# Shaping an antibody against a nucleotidyltransferase domain protein

The starting design is an antibody Fv with no confidently predicted way of sitting on its target, a polymerase beta nucleotidyltransferase domain-containing protein from Cytophagales. Every structure and effect on binding here is computed rather than measured.

Target: MTTQEQNTAIINYLMPYKPTKIGVFGSVARGENTNNSDLDLLINLGTPIDLFQFMEIWDDLEVLLNTKVDLVTENALKSSNQRVQKNINQDIVFIYEK

Starting design: VH: QVQLQESGPGLVKPSETLSLTCTVSGFSVSSAIWHWVRQAPGKGLEWLGVIYRKGRTYYNTPFTSRLTISVDTSKNQFSLKLSSVTAADTAVYYCARQGIGGELHWGQGTLVTVSS VL: EIVLTQSPDFQSVTPKEKVTITCRASQSIYEFLHWYQQKPDQSPKLLIKHATELASGIPSRFSGSGSGTDFTLTINSLEAEDAATYYCQQTYSSPRTFGQGTKLEIK

Predicted structure:
């Protein structure tokens, strides 16, 4: 699956949740990924979701992309310590912004 | 093409355990989310529960004390056990795969009658 | 628990007519509503996912609309083979719930 196909699949899958931001960060965003690298994703959704929906989204993305995903919400990022925020914001590449 | 086949006894005595197996073909049982749904004769659809890829389960409230859903990866199957059955548990039982969008893709269904 | 209420419970219809079936949720389920067709003695078959997306292999005479709490399944020109019971299902919240069903018969 090409990077463009991957990004399109993520965007199309998330559309029912009315995303406002979808970003890739970590090794994939830096171009340092290997076949075993996680895909690090940040999302912000317009639709409220609970923990079960978050876990289903996470699982569905791993199936859809056939790779391990590390899924972070914008709210979780904003609640993390400054070092984590800086590291993620430094690397992030947005594939979708409303 | 993914195919789902329910199997198990068609007749179960009251107070015993109803045990059904869904055999999955064309897809790995460990790679999807699986559901059980039932339909009493002439009635609507009743969601029983779900098992997620990592083995976590969620059961509909009336069934939390009686229902077990499990996966057997070596046989590419998942199963349902419903304990302490009564005539009210007579139904067609469906296994189903959850699609990426959350929708269900259904097996053929198997009738289970609870009778003395 | 989210209750889905379908209307009508039953409808006798003439071929070639337009048929609408509604599903109303007790709270917003956004777009997380799916429609199934169940013919006598058969398992349910997916028609529409996410309120509006026609499933693979389903004739274009079927369409879905709505979001939030009010949803509609439309059969634009009824065929004799469309005689069945139709169910809506929500997947926004657990437990998953179904509407009570709408039975269509051909006059």
């Amino acid at each position: 699956m090409t990077t463009q196909e991957q990004n399109t699949a993520i965007i199309n899958y998330l559309m029912p949740y009315k995303p406002t931001k979808i970003g890739v960060f970590g090794s994939v965003a830096r171009g340092e990924n290997t076949n075993n690298s996680d895909l690090d994703l940040l999302i912000n959704l317009g639709t409220p979701i609970d923990l079960f929906q978050f876990m289903e989204i996470w699982d569905d993305l791993e199936v859809l992309l056939n790779t391990k995903v590390d899924l972070v919400t914008e709210n979780a990022l904003k609640s993390s310590n400054q070092r984590v925020q800086k590291n993620i914001n430094q690397d992030i590449v947005f594939i979708y912004e409303k | 093409q993914v195919q789902l086949q329910e199997s198990g006894p068609g007749l179960v005595k009251p107070s015993e355990t109803l045990s059904l197996t869904c055999t999955v073909s064309g897809f790995s049982v460990s790679s999807a989310i699986w559901h059980w749904v039932r339909q009493a004769p002439g009635k609507g659809l009743e969601w029983l529960g779900v098992i997620y890829r990592k083995g976590r389960t969620y059961y509909n409230t009336p069934f939390t004390s009686r229902l077990t859903i499990s996966v057997d990866t070596s046989k590419n199957q998942f199963s349902l056990k419903l304990s302490s059955v009564t005539a009210a548990d007579t139904a067609v039982y469906y296994c189903a795969r959850q699609g990426i969008g959350g929708e269900l893709h259904w097996g053929q269904g198997t009738l289970v009658t609870v009778s003395s | 628990e989210i209750v889905l209420t379908q209307s009508p419970d039953f409808q006798s219809v003439t071929p070639k007519e337009k048929v609408t079936i509604t599903c109303r949720a007790s709270q917003s389920i956004y777009e997380f509503l799916h429609w199934y067709q169940q013919k006598p003695d058969q398992s349910p078959k997916l028609l529409i996912k996410h309120a509006t997306e026609l499933a693979s292999g389903i004739p274009s005479r079927f369409s879905g609309s709505g979001s939030g709490t009010d949803f509609t399944l439309t059969i634009n020109s009824l065929e004799a083979e469309d005689a069945a019971t139709y169910y809506c299902q929500q997947t926004y919240s657990s437990p998953r719930t179904f509407g009570q069903g709408t039975k269509l018969e051909i006059k």

Antibody residues carry HC for the heavy chain or LC for the light chain, and numbered residues without either belong to the target. Numbering is sequential along each chain. Each design is built from, and compared with, the best so far, called the baseline.

## Design 1

Which direction does predicted affinity move with HC I100L? Upward, and this becomes the baseline. A definite pose emerges, with HC Leu100 in CDR-H3 resting against Tyr13, Asp60 and Leu64. Leucine branches farther from the backbone than isoleucine, which may suit this partly hydrophobic patch.

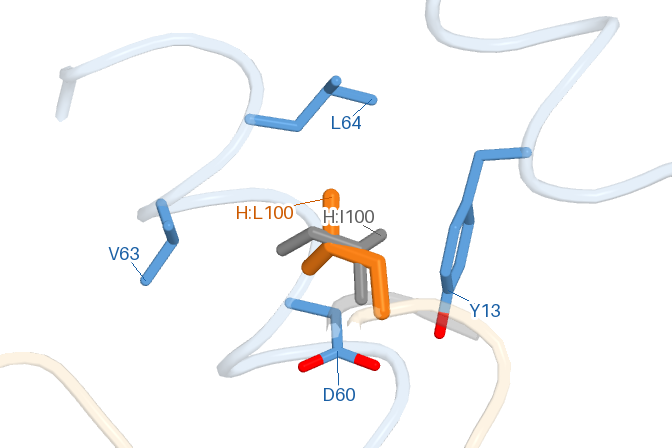
HC I100L, old side chain gray and new one orange, with the target's Tyr13, Asp60, Val63 and Leu64 in blue. Each close-up shows one of several predicted models, with close polar atoms joined by dashes; the discussion ignores those that don't recur across predictions.

## Design 2

Is the computed effect of HC R53K + HC Y58N on affinity positive, negative, or null? Negative, so the baseline stays. The antibody sits differently. In CDR-H2, HC Lys53 keeps the salt bridge to Asp60 but leaves Val63, while the smaller HC Asn58 loses the tyrosine's contact with Phe52.

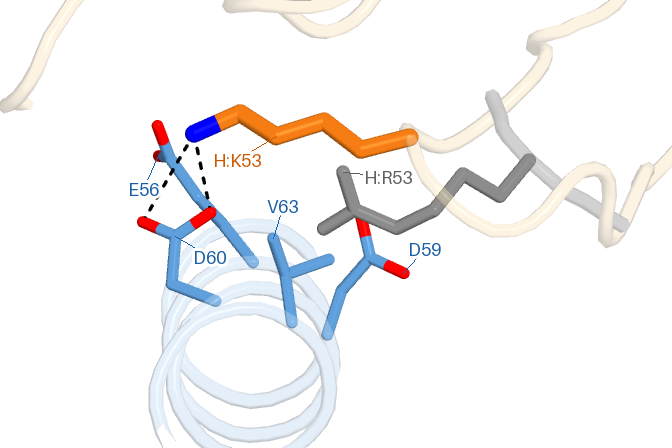
HC R53K with Glu56, Asp59, Asp60 and Val63.

## Design 3

Is HC R53L + LC H50E worth pursuing for binding? No, it is predicted to bind far worse, and no reliable pose remains. Leucine cannot reproduce HC Arg53's salt bridge to Asp60, and a charge replaces the LC His50 ring against Pro16. Either could be responsible.

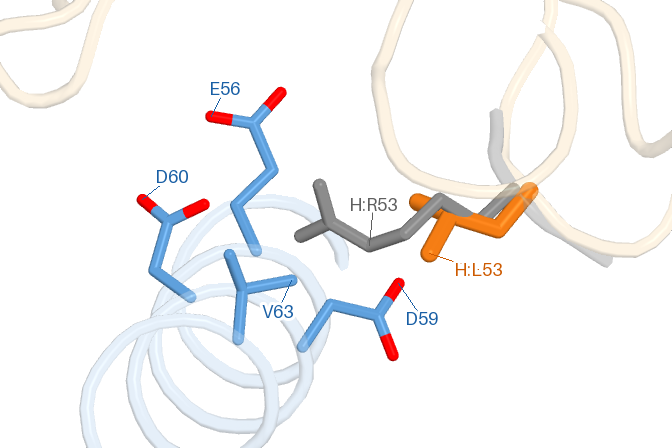
HC R53L, overlaid on the earlier pose, with Glu56, Asp59, Asp60 and Val63.

## Design 4

Where does modelled affinity go with HC S31D + HC L100V + LC Y30F + LC E31Y? Sharply downward, and the placement becomes uncertain. Valine shortens the side chain that reaches Tyr13 and Leu64, and removing LC Glu31 forfeits a salt bridge to Lys18, but the four changes cannot be separated.

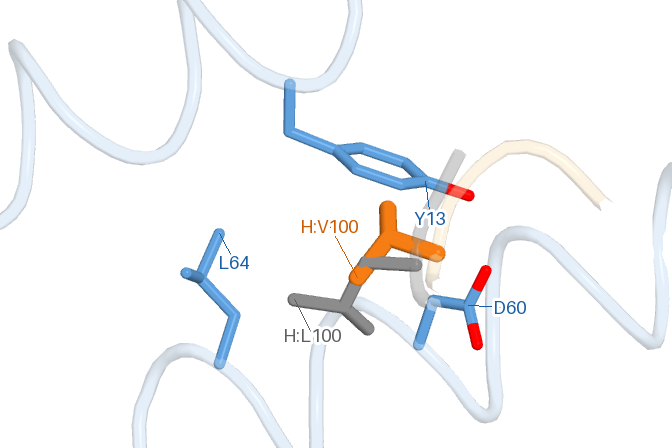
HC L100V, overlaid on the earlier pose, with Tyr13, Asp60 and Leu64.

## Design 5

What sign does the predicted effect of HC Y52H + HC R53N + HC K54N + LC F32W take? Strongly negative, with no dependable pose. In the baseline, HC Tyr52 hydrogen-bonds to Glu56 and HC Arg53 pairs with Asp60. Stripping two positive charges from CDR-H2 plausibly makes it a poorer match for this acidic helix.

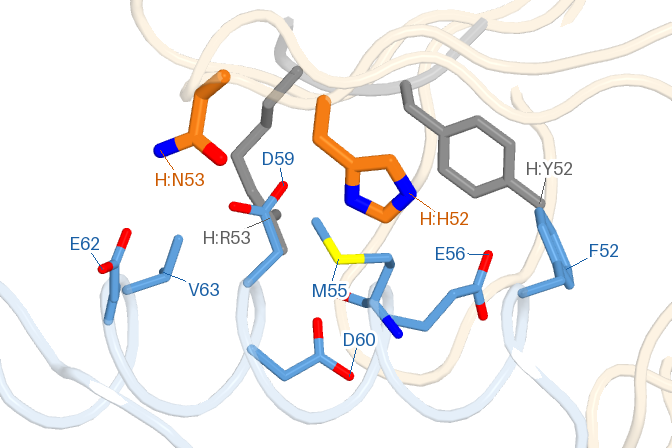
HC R53N + HC Y52H with Phe52, Met55, Glu56, Asp59, Asp60, Glu62 and Val63.

## Design 6

Does HC Y58N + HC G99L + LC I29V + LC F32N merit pursuing? No, expected binding is far worse, and the pose is unresolved. Two contacting rings disappear: HC Tyr58 from Phe52, and LC Phe32 from Pro16 and Tyr17. The other two positions have no consistent target contact in the baseline.

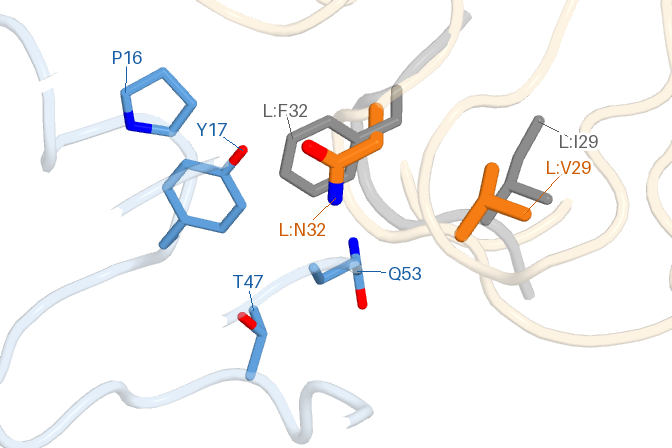
LC F32N + LC I29V with Pro16, Tyr17, Thr47 and Gln53.

## Design 7

Which way does predicted affinity move with LC F32N alone? Steeply downward. This single CDR-L1 change is enough to unsettle the pose. Pro16 and Tyr17 offer ring surfaces that phenylalanine covers and a small polar amide probably cannot.

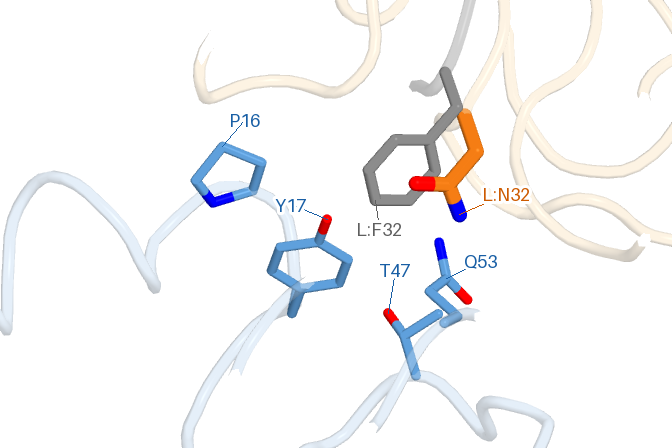
LC F32N with Pro16, Tyr17, Thr47 and Gln53.

## Design 8

Is the modelled effect of HC R53F + HC K54V + LC Y30D + LC R96E positive, negative, or null? Heavily negative, leaving no trustworthy pose. The arginines paired with Asp60 and Glu56 are gone, as is the ring against Thr47 and Pro48. The added acids may also repel this acidic surface.

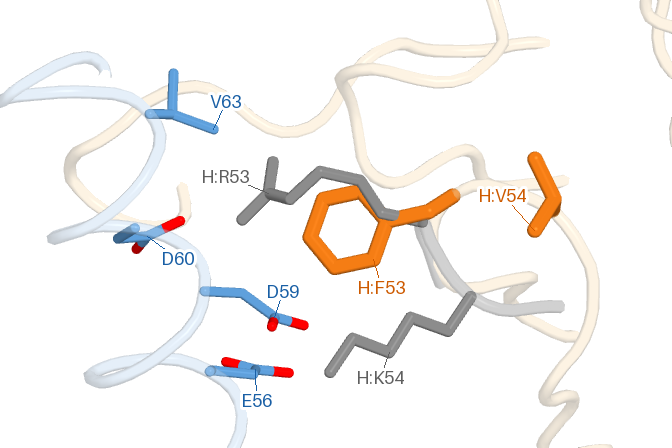
HC R53F + HC K54V, overlaid on the earlier pose, with Glu56, Asp59, Asp60 and Val63.

## Design 9

Is HC R53K + HC Y58N + LC E53T + LC Y92K worth pursuing? Yes, it is predicted to bind better, and all four changes enter the baseline.

HC Lys53 forms its salt bridge with Glu62 instead of Asp60, and HC Asn58 holds on to Phe52. In CDR-L3, LC Lys92 hydrogen-bonds to Gln53 and the Pro48 backbone, both partners of the old tyrosine. LC position 53 makes no lasting contact before or after. Elsewhere, HC Ile33 gains packing against Asp59, HC Tyr52 against Met55, and HC Lys54 against Trp58.

The same HC pair loses in design 2, so its value depends on the LC changes. Their added net positive charge may help.

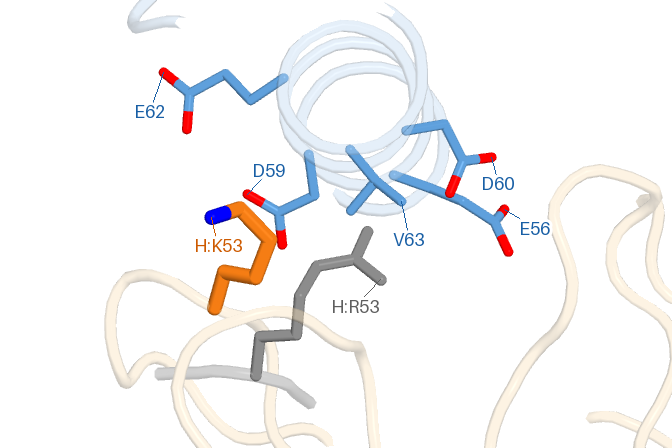
HC R53K with Glu56, Asp59, Asp60, Glu62 and Val63.

## Design 10

Which direction does computed affinity take with HC G99R + LC F32D + LC K92Y + LC S94I? Far downward, without a settled pose. Aspartate replaces the ring against Pro16 and Tyr17, echoing design 7. The lysine bonded to Pro48 and Gln53 also goes, and two small residues that graze the target gain bulk.

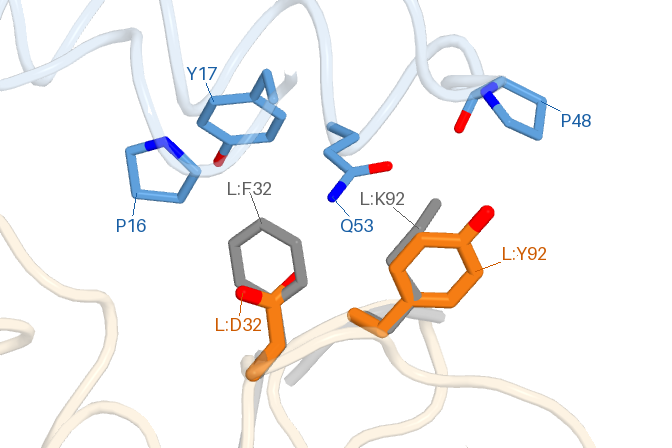
LC K92Y + LC F32D, overlaid on the earlier pose, with Pro16, Tyr17, Pro48 and Gln53.

## Design 11

Is HC T57V + HC G99T positive, negative, or null for predicted affinity? Negative. HC Val57 brushes Phe52 just as threonine does, and HC Thr99 loses glycine's faint contact with Asp60. Such small differences do not explain the decline.

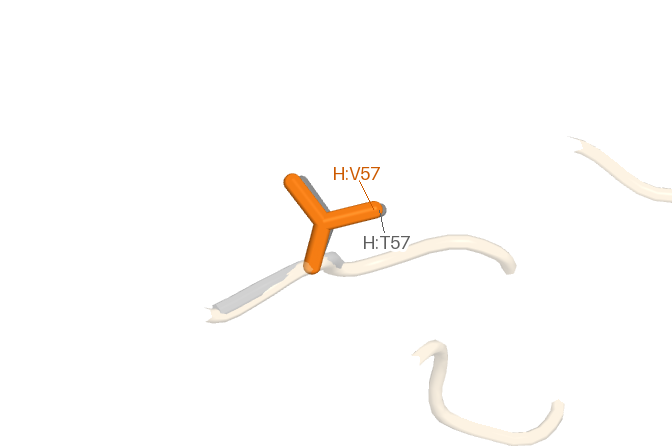
HC T57V, with no target residue close enough to draw.

## Design 12

Should HC K53F + LC K92S be pursued for binding? No, modelled binding is much worse. In a different pose, HC Phe53 lies against Asp60, Val63 and Leu64 but cannot form a salt bridge with Glu62. LC Ser92 merely skims Met15, without the bonds to Pro48 and Gln53. The new packing apparently fails to repay the polar losses.

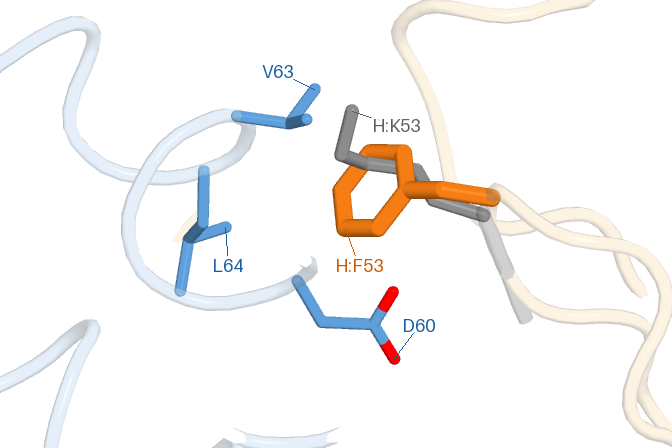
HC K53F, the old binder overlaid on the new pose, with Asp60, Val63 and Leu64.

## Design 13

Where does predicted affinity move with HC K53R + HC Q98T? Sharply downward. HC Arg53 keeps the Glu62 salt bridge, but HC Thr98 loses a light touch on Glu56, and HC Lys54 loses its salt bridge to Asp59. These losses may contribute, though they hardly account for so large a drop.

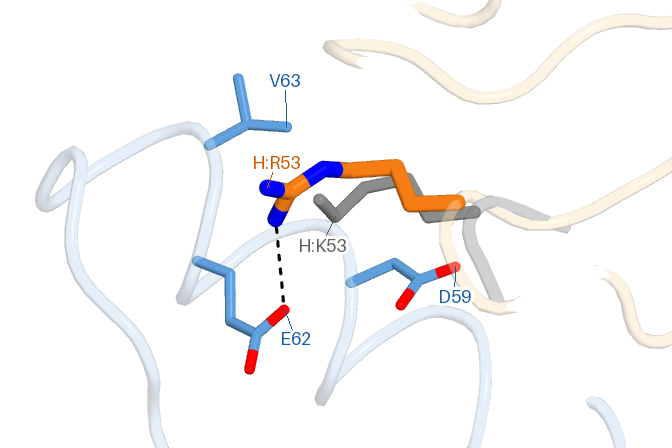
HC K53R with Asp59, Glu62 and Val63.

## Design 14

Is the computed effect of LC K92Y alone positive, negative, or null? Strongly negative. The pose shifts, and LC Tyr92 only grazes Asp50 and Leu51, leaving Pro48 and Gln53. HC Lys54 also comes off Trp58, and HC Leu100 off Val63 and Leu64. Tyrosine makes the hydrogen bonds in the earlier baseline, so the need for lysine seems to depend on the surrounding sequence.

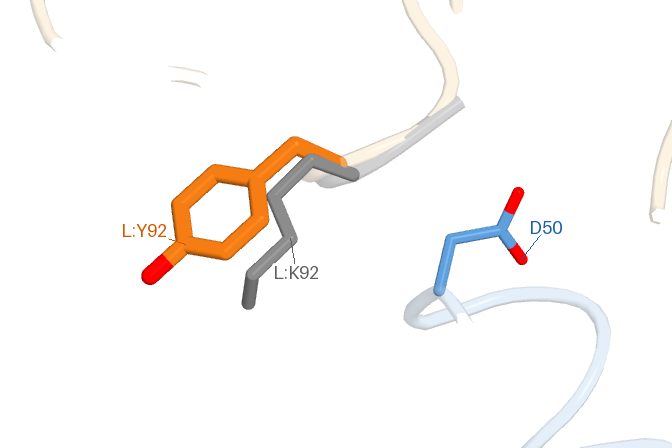
LC K92Y, the old binder overlaid on the new pose, with Asp50.

## Design 15

Is HC K53R + LC F32V worth taking further? No, it is expected to bind far worse, and no clear pose emerges. Arginine preserves the charge facing Glu62, while valine, though hydrophobic, may be too small to cover Pro16 and Tyr17. Either change could carry the cost.

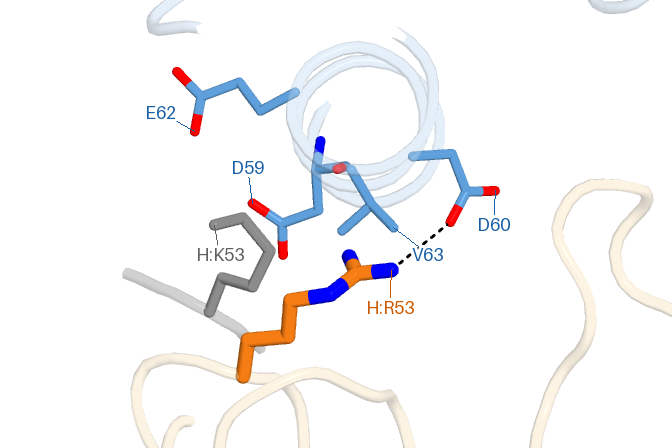
HC K53R with Asp59, Asp60, Glu62 and Val63.

## Design 16

Which way does modelled affinity go with LC Y30I + LC R96Y? Far downward, with the placement in doubt. The pair removes both the ring against Thr47 and the charge paired with Glu56, and their shares in the loss are unknown.

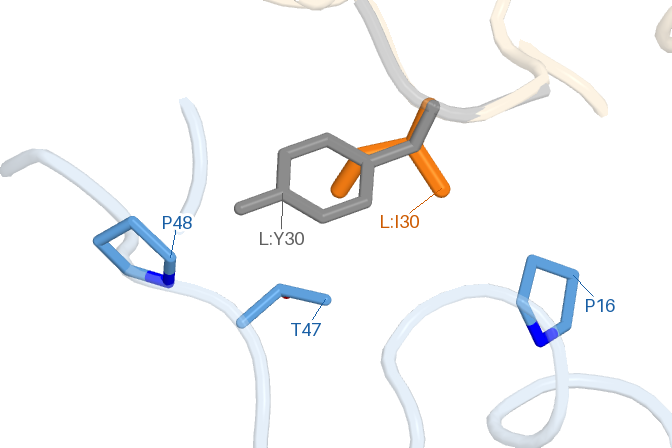
LC Y30I, overlaid on the earlier pose, with Pro16, Thr47 and Pro48.

## Design 17

Is the predicted effect of HC S31N + LC R96H positive, negative, or null? Positive, and both join the baseline. In CDR-H1, HC Asn31 brushes Val63 as serine does, while LC His96 trades the Glu56 salt bridge for a glancing contact. The contacts leave the gain unexplained, but that bridge is evidently dispensable here.

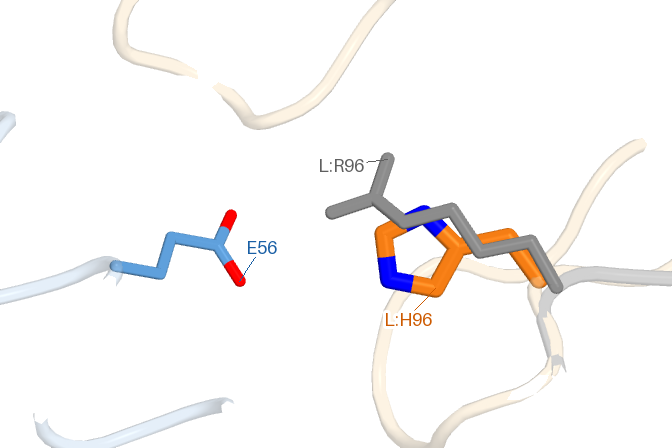
LC R96H with Glu56.

## Design 18

Does HC T57E + HC N58Y + LC E31Q + LC F32Y deserve pursuit? No, computed binding is far worse, with no convincing pose. Glutamine lacks the charge that pairs with Lys18, tyrosine adds a hydroxyl near Pro16 and Tyr17, and both HC changes alter the surface facing Phe52. No single cause can be picked out.

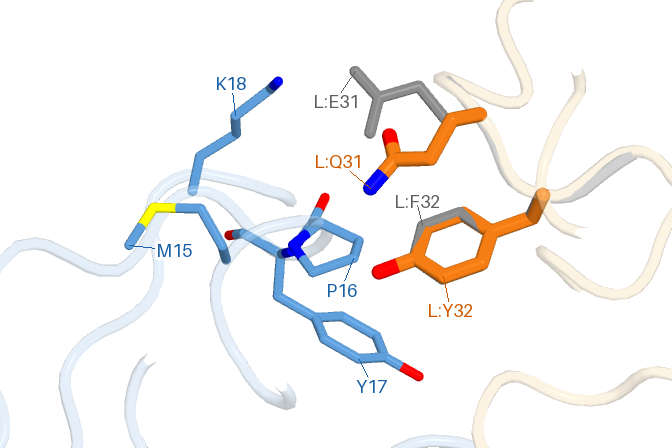
LC F32Y + LC E31Q, overlaid on the earlier pose, with Met15, Pro16, Tyr17 and Lys18.

## What this target wants

Design 17 is the best overall, carrying HC S31N + HC R53K + HC Y58N + HC I100L + LC E53T + LC Y92K + LC R96H. It is predicted to bind far better than the start, with moderate confidence in its interface.

Final design: VH: QVQLQESGPGLVKPSETLSLTCTVSGFSVSNAIWHWVRQAPGKGLEWLGVIYKKGRTNYNTPFTSRLTISVDTSKNQFSLKLSSVTAADTAVYYCARQGLGGELHWGQGTLVTVSS VL: EIVLTQSPDFQSVTPKEKVTITCRASQSIYEFLHWYQQKPDQSPKLLIKHATTLASGIPSRFSGSGSGTDFTLTINSLEAEDAATYYCQQTKSSPHTFGQGTKLEIK

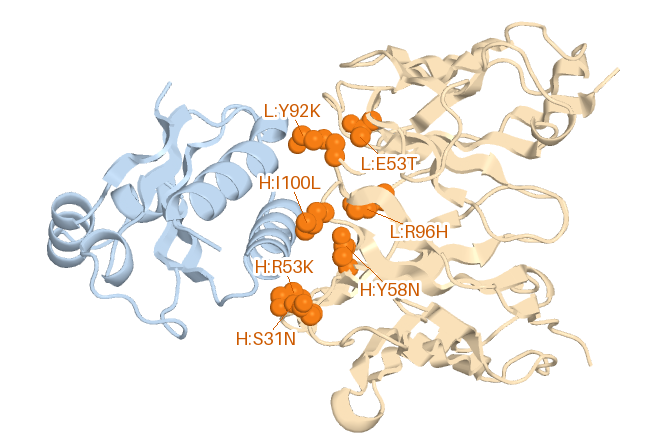
The final complex, target pale blue and binder pale orange, with side chains that differ from the start as orange spheres.

The predictions favor positive charge facing the acidic helix: HC Lys53 pairs with Glu62, and HC Lys54 with Asp59 and Glu62. Nearby, HC Gln98 hydrogen-bonds to Glu56, and the HC Tyr52 ring covers Phe52, Met55 and Glu56. Charge matching is local, since Lys18 pairs with acidic LC Glu31.

Single changes give the clearest support to three choices: hydrophobic HC Leu100 against Asp60, Val63 and Leu64, aromatic LC Phe32 against Pro16 and Tyr17, and long, polar LC Lys92 bonding to Pro48 and Gln53.

The predictions disfavor replacing LC Phe32 or LC Lys92. They also count against an uncharged HC position 53 or a larger residue at HC Gly99, although those two warnings rest only on combined changes.